The target is 2-amino-4-hydroxy-6-hydroxymethyldihydropteridine pyrophosphokinase from Bacteroidota: MSEIKSIWLLTGSNLGDRQACLERAARDIQVTIGRLVRASALYETEAWGVENQPDYYNQALEIWTALPPTEVLARLHEIEHNLGRVRQTRWGSRVIDIDLLFYAGEIVDTPELQVPHPRIQKRNFVLVPMAEIAPDLIHPIFKKTIKTLLEESDDPCKVRKARVPVFPGSDG

The starting design is a 65-residue minibinder: SMREEAKEIVTKMMHIALKLDSKTVKKMGEAEEEGDKEMYSILNTIEKILGIILRTLPAIYQALS

Co-folded model of the target and the binder:
């Protein structure tokens, strides 16, 4: 019987009804991967210097799972594909990205799987929502908390809290 | 030992509750699509109960360790 692990995910959407996409992704994660323990607010990130791209909404999620890291990743890919297919059959395009940020305190670096996700320490759109729900989580490579990584970040990206409801299930 | 047996019970409870939580969330989505608000409300209550179990059991496991 597999041990239950805390994992952290980042969901993101920049097309269509961004909030609905993130809500659907969170529901699909709960059905196929594990229990939603905490969810950050939705955060809006300014487009990266391309004036015709819509802003991203990002949300960090803490999940309890019994799945190994490779199976988590495979199921995340399935969710992304399924939500992409729904978008293709409905007008009002939606883009969903789901990243596995941390799998407990483990370090996995294979061609198929990298946890912690690379470049976390350089991206405010990851660090800001993560600092809301897990400020004291230690990055196992850098040996620094999420809070410290955010304080040390020189990412010019502007990230602000969106004014939308947080999902139920926060243990806060 | 009795302590080890209690830890096994708690571990099994956590795994069962986790599987039931995923199933409950799936059924909530189905009830929502069908417009069955009464069933959605019942399932939502069940999901909240499963959440309490899953939040409580790790502390019990730690106390047995």
């Amino acid at each position: 019987m597999s041990e239950i692990k805390s994992i952290w995910l980042l969901t993101g959407s920049n097309l269509g009804d961004r909030q609905a996409c993130l809500e659907r992704a969170a529901r699909d994660i709960q059905v196929t991967i594990g229990r939603l323990v905490r969810a950050s607010a939705l955060y809006e990130t300014e487009a990266w210097g391309v004036e015709n791209q819509p802003d991203y909404y990002n949300q960090a999620l803490e999940i309890w799972t019994a799945l190994p890291p490779t199976e988590v990743l495979a199921r995340l890919h399935e969710i992304e594909h399924n939500l992409g297919r729904v978008r293709q059959t409905r007008w009002g395009s939606r883009v969903i990205d789901i990243d596995l940020l941390f799998y407990a305190g483990e370090i996995v670096d294979t061609p198929e799987l990298q946890v912690p996700h690379p470049r976390i320490q350089k991206r405010n759109f990851v660090l800001v929502p993560m600092a809301e729900i897990a400020p004291d989580l230690i990055h196992p490579i850098f040996k620094k908390t999420i809070k410290t990584l955010l304080e040390e970040s020189d990412d010019p990206c502007k990230v602000r809290k969106a004014r939308v409801p947080v999902f139920p299930g926060s243990d806060g | 030992s009795m302590r080890e047996e209690a830890k096994e019970i708690v571990t099994k409870m956590m795994h069962i509750a986790l599987k039931l939580d995923s199933k409950t969330v799936k059924k909530m989505g189905e009830a929502e699509e069908e417009g069955d608000k009464e069933m959605y409300s019942i399932l939502n209550t069940i999901e909240k109960i499963l959440g309490i179990i899953l939040r409580t059991l790790p502390a019990i496991y730690q106390a047995l360790s």

Every complex here is modelled, and every binding outcome is a prediction drawn from those models, not a measurement.

On binder helix 1, K12, M14, H15 and L18 cover the target's N-terminal loop, M1 to I4. Further along, S22, V25, K26 and E32 meet a target helix bearing R27, Q30 and V31. From helix 2, L54 rests on target strand residues R35 and W64, while E47 forms a salt bridge with that arginine.

## Round 1

Carrying V25L+K26V, the modelled complex appears less stable than the starting one. Originally V25 sits against target R27, Q30 and V31, and K26 against target V31. The variant cannot be placed reliably, so contacts do not explain the loss. The start remains the current lead.

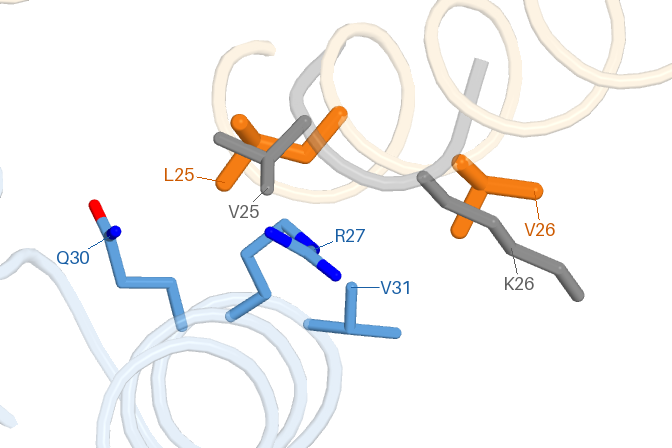
V25L+K26V beside target R27, Q30 and V31, with old side chains gray, new ones orange and target residues blue. In every panel, a dashed line is a polar contact in that particular model; the description keeps to bonds found in a majority of the models.

## Round 2

With K12M+S22L, binding drops, per model. In the current lead, K12 touches target M1, and S22 hydrogen-bonds to the backbone of target Q30. Leucine adds bulk and lacks serine's hydroxyl, but the new pose is too uncertain to establish a cause. Neither substitution is kept.

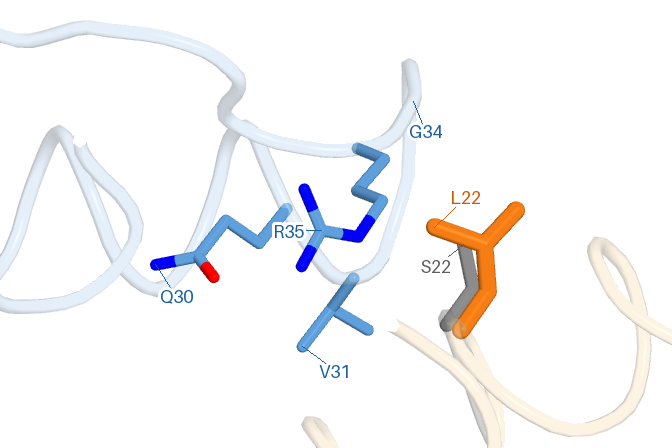
S22L laid onto the earlier design's pose, near target Q30, V31, G34 and R35.

## Round 3

V25S+R55K: predicted binding deteriorates versus the current lead. R55 starts out salt-bridged to target D171, though close to the like charge of target R35. Serine offers the target helix less nonpolar surface than V25, which may matter, but no dependable pose emerges. The pair is dropped.

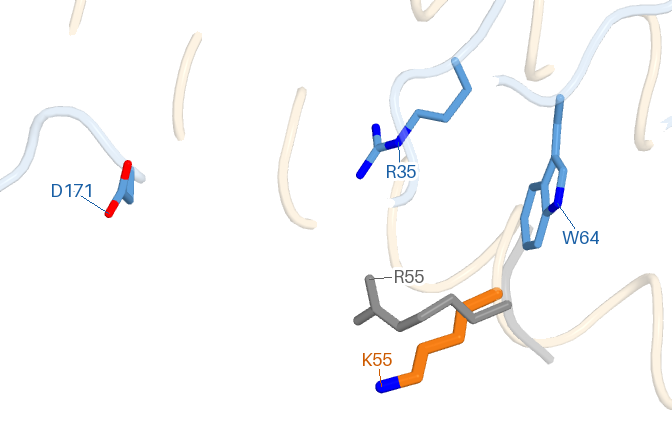
R55K with target R35, W64 and D171.

## Round 4

As for P58M, this binder is predicted to hold the target far more tightly. Proline makes no lasting contact, whereas methionine reaches target I4 and W64, and binder Y61 now settles against target E3. The flexible nonpolar chain probably fills a hydrophobic patch, and removing proline may also steady helix 2. This becomes the current lead.

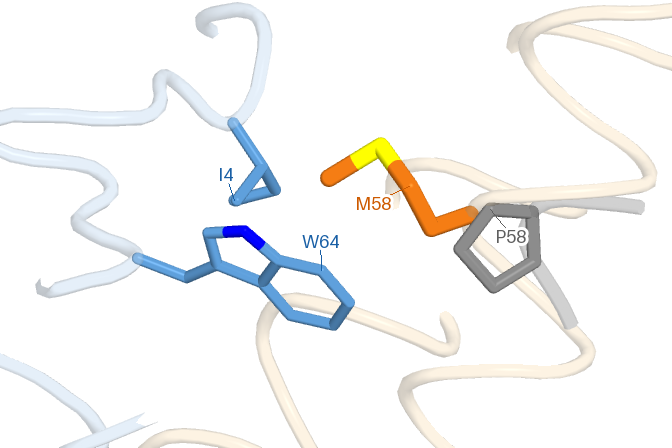
P58M with target I4 and W64.

## Round 5

All told, the K12E variant is expected to bind about the same. Glutamate lies against target M1 just as lysine does, suggesting that this contact uses the side chain's carbon stem more than its charge. K12 stays.

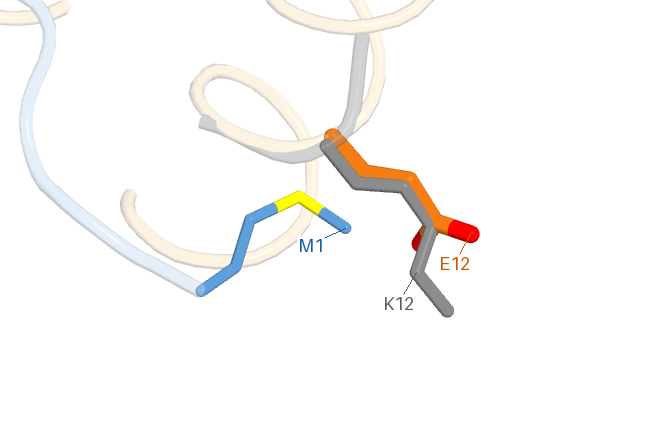
K12E beside target M1.

## Round 6

Carrying D21Q, the computed complex appears about as stable as the current lead's. Glutamine keeps aspartate's contact with target R35 and adds a hydrogen bond to it. Binder S22 shifts its backbone partner from target Q30 to V31, and binder R55 picks up target D171. These changes bring no evident net benefit, and D21 stays.

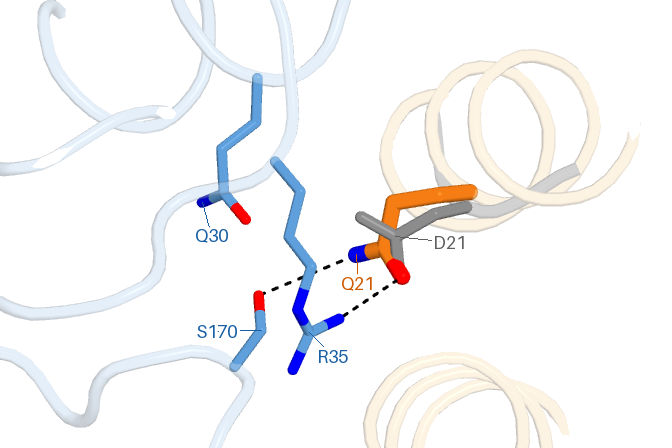
D21Q with target Q30, R35 and S170.

## Round 7

With T11N+S22A, binding rises, per model. T11 leans on target M1, whereas N11 hydrogen-bonds to the backbone of target S2. A22 gives up serine's bond to target Q30 but still touches target V31, and binder Y61 gains a hydrogen bond to target E3. Firmer anchoring of the target's loop may be the reason, though neither substitution is isolated. Both enter the current lead.

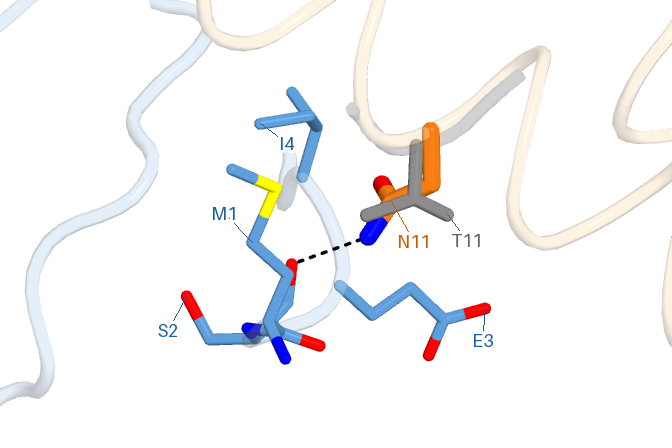
T11N along target M1, S2, E3 and I4.

## Round 8

A22F+V25F: predicted binding deteriorates sharply. F22 spreads beyond target V31 to cover Q30 through G34, and F25 adds target R27 to valine's contacts. Meanwhile binder L18 loses target I4, and binder E32 loses its salt bridge to target R27, although D21 gains one to target R35. The rings plausibly push helix 1 out of position. Both are discarded.

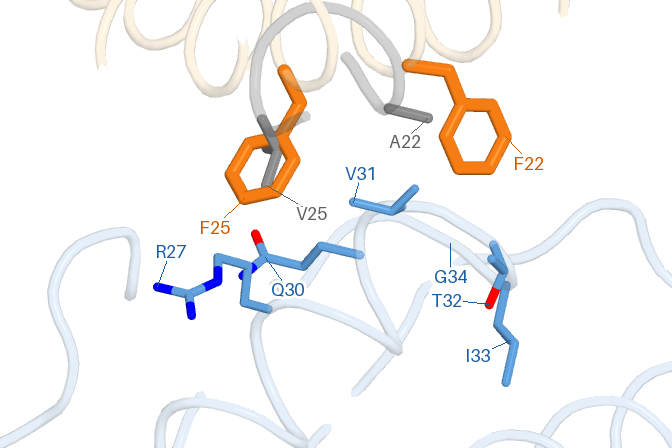
A22F+V25F with target R27 and Q30 through G34.

## Round 9

As for A22K+K26E, the modelled binder holds the target much more loosely. Both original residues rest on target V31. Now K22 sits near the positive charge of target R75, E26 only grazes target V31, and binder V25 leaves the target helix. Repulsion may outweigh a new salt bridge from D21 to target R35. The current lead stands.

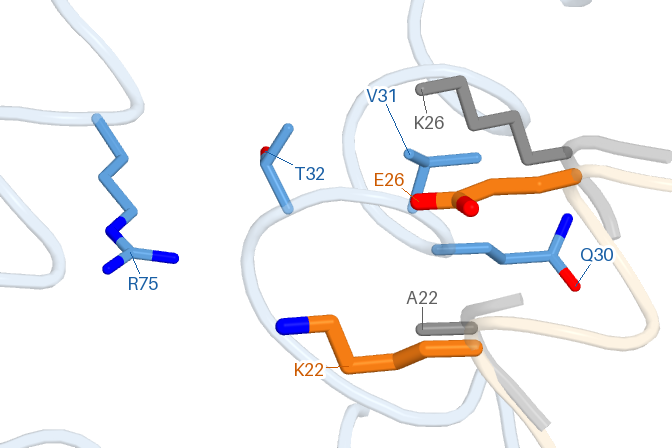
A22K+K26E with target Q30, V31, T32 and R75.

## Round 10

All told, the L18Y+L54V variant is predicted to bind far more weakly. The two leucines together cover target I4, R35 and W64. Tyrosine may be too large and valine too short for this patch, but without a trustworthy pose that is conjecture. Both leucines stay.

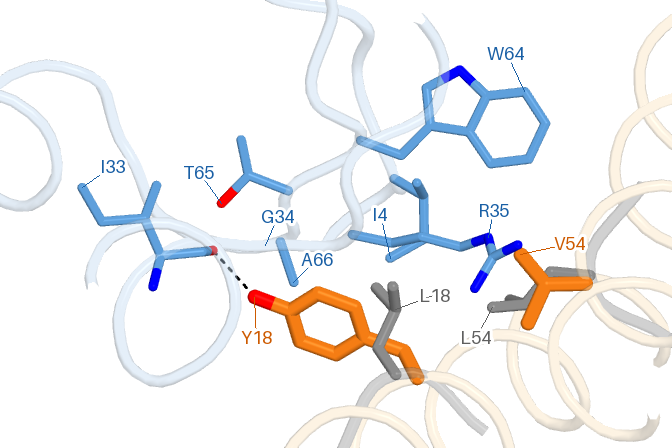
L18Y+L54V among target residues including I4, R35 and W64.

## Round 11

Carrying H15V+V25D, the modelled complex appears much less stable. V15 keeps target I4 but loses histidine's contact with target M1 and its bond to the target S2 backbone. D25 scarcely reaches target Q30 and V31, where valine sat closely. A lost hydrogen bond and a charge on a nonpolar surface could both contribute. Neither is carried forward.

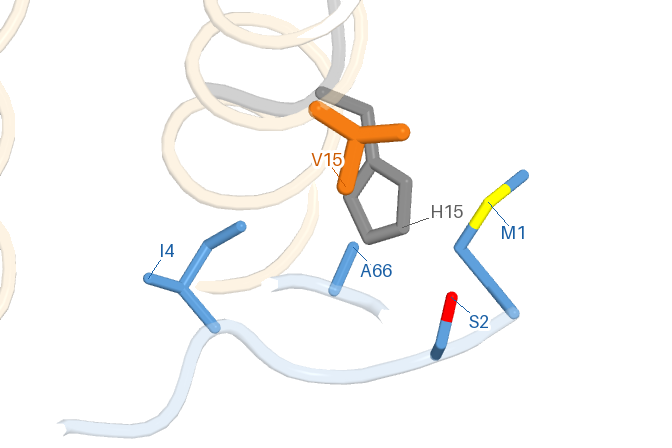
H15V with target M1, S2, I4 and A66.

## Round 12

With G29E+M58Y, binding drops steeply, per model. G29 merely brushes target R27, while E29 brings a negative charge near target D28. Y58 keeps target W64 and hydrogen-bonds to target S6, but loses methionine's contact with target I4. Repulsion, poorer hydrophobic fit or both may be responsible. The current lead is unchanged.

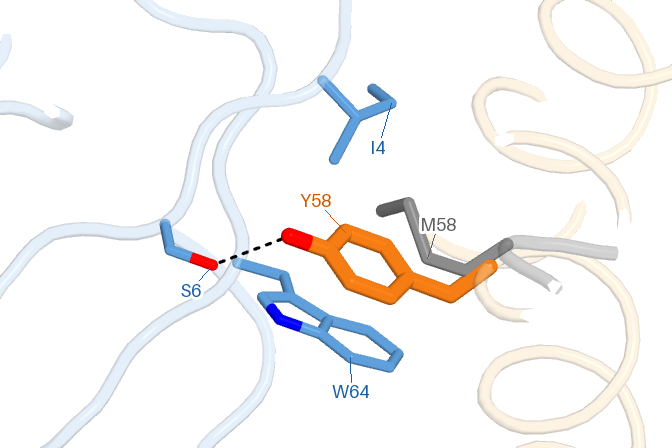
M58Y with target I4, S6 and W64.

## Round 13

N11T+A22G: computed binding deteriorates versus the current lead. Threonine returns to target M1, giving up the bond to the target S2 backbone, and glycine hardly meets target V31. This fits a role for N11's amide or A22's methyl without separating them, and glycine also tends to destabilize helices. N11 and A22 stay.

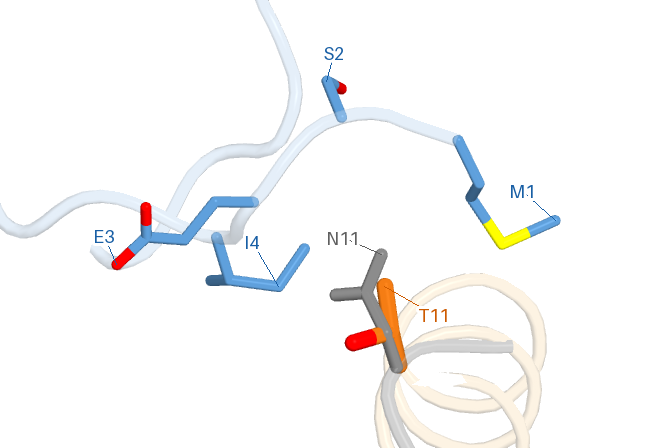
N11T along target M1 through I4.

## Round 14

As for E8D+Y61N, the binder is expected to hold the target more loosely. E8's faint contact with target M1 disappears, and N61 loses tyrosine's packing and hydrogen bond with target E3. Position 61 gives up more, making it the likelier cause. The pair is set aside.

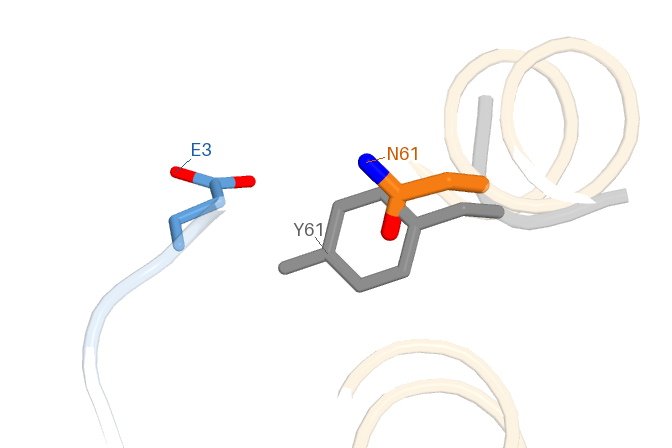
Y61N beside target E3.

## Round 15

All told, the K26E variant binds much like the current lead in the model. Glutamate rests on target V31 as lysine does, so charge seems unimportant here. This points to A22K, alone or in combination, as the source of the loss in round 9. K26 stays.

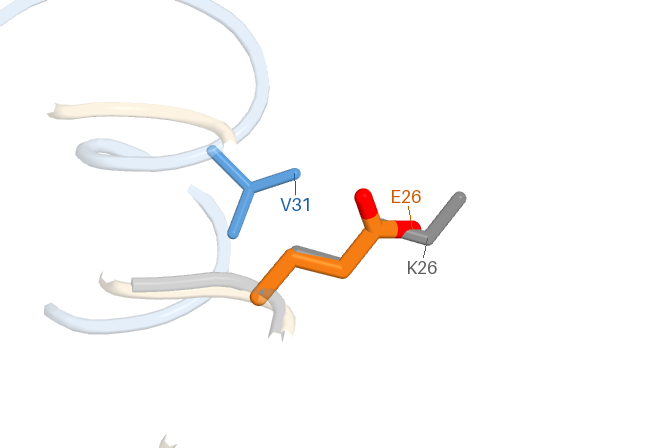
K26E beside target V31.

## Round 16

Carrying N11H+E33L, the predicted complex appears less stable. H11 keeps the bond to the target S2 backbone and adds contacts with target M1 and I4, but binder M58 loses target I4. Neither E33 nor L33 steadily touches the target. The larger histidine may displace methionine, though an effect of L33 on the binder itself remains possible. Neither is kept.

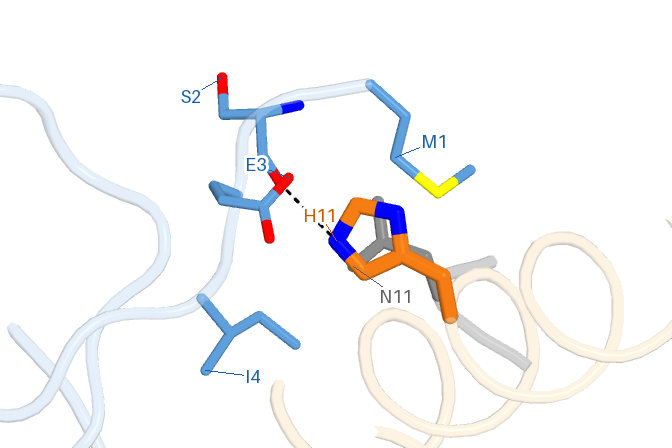
N11H along target M1 through I4.

## The resulting design

The best design carries T11N+S22A+P58M and is predicted to bind far better than the start, with a confidently modelled interface: SMREEAKEIVNKMMHIALKLDAKTVKKMGEAEEEGDKEMYSILNTIEKILGIILRTLMAIYQALS

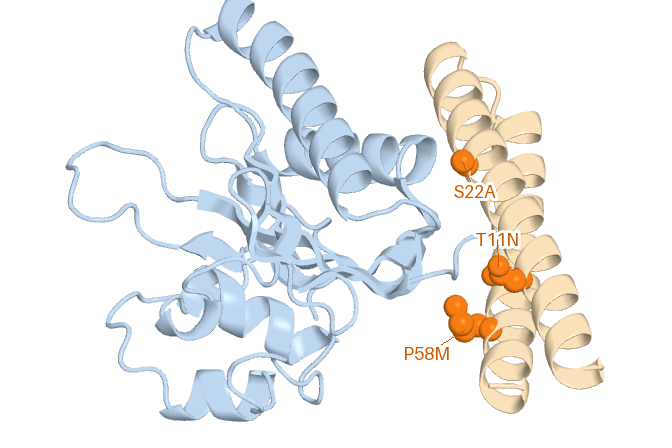
The whole final complex, with the target pale blue, the binder pale orange and side chains changed from the start as orange spheres.

The predictions favor a nonpolar centre over target I4, W64 and the stem of R35, supplied by binder M14, L18, L54 and M58. Methionine at 58 is the only gain traced to a single substitution. Beside this centre, they favor hydrogen bonds to the target's loop, from binder N11 and H15 to the S2 backbone and from Y61 to E3, although that evidence comes from paired changes.

Against target V31, the preferred binder residues are compact and nonpolar, alanine at 22 and valine at 25. Binder E32 and E47 form salt bridges with target R27 and R35, while binder positions 12 and 26 accept either charge and 21 accepts glutamine. The paired results argue against bulk at 22 and 25, a polar residue at 25, resizing the leucines at 18 and 54 together, and placing like charges near target R75 or D28. Extra contacts are not favored when they cost the binder part of its hold on target I4.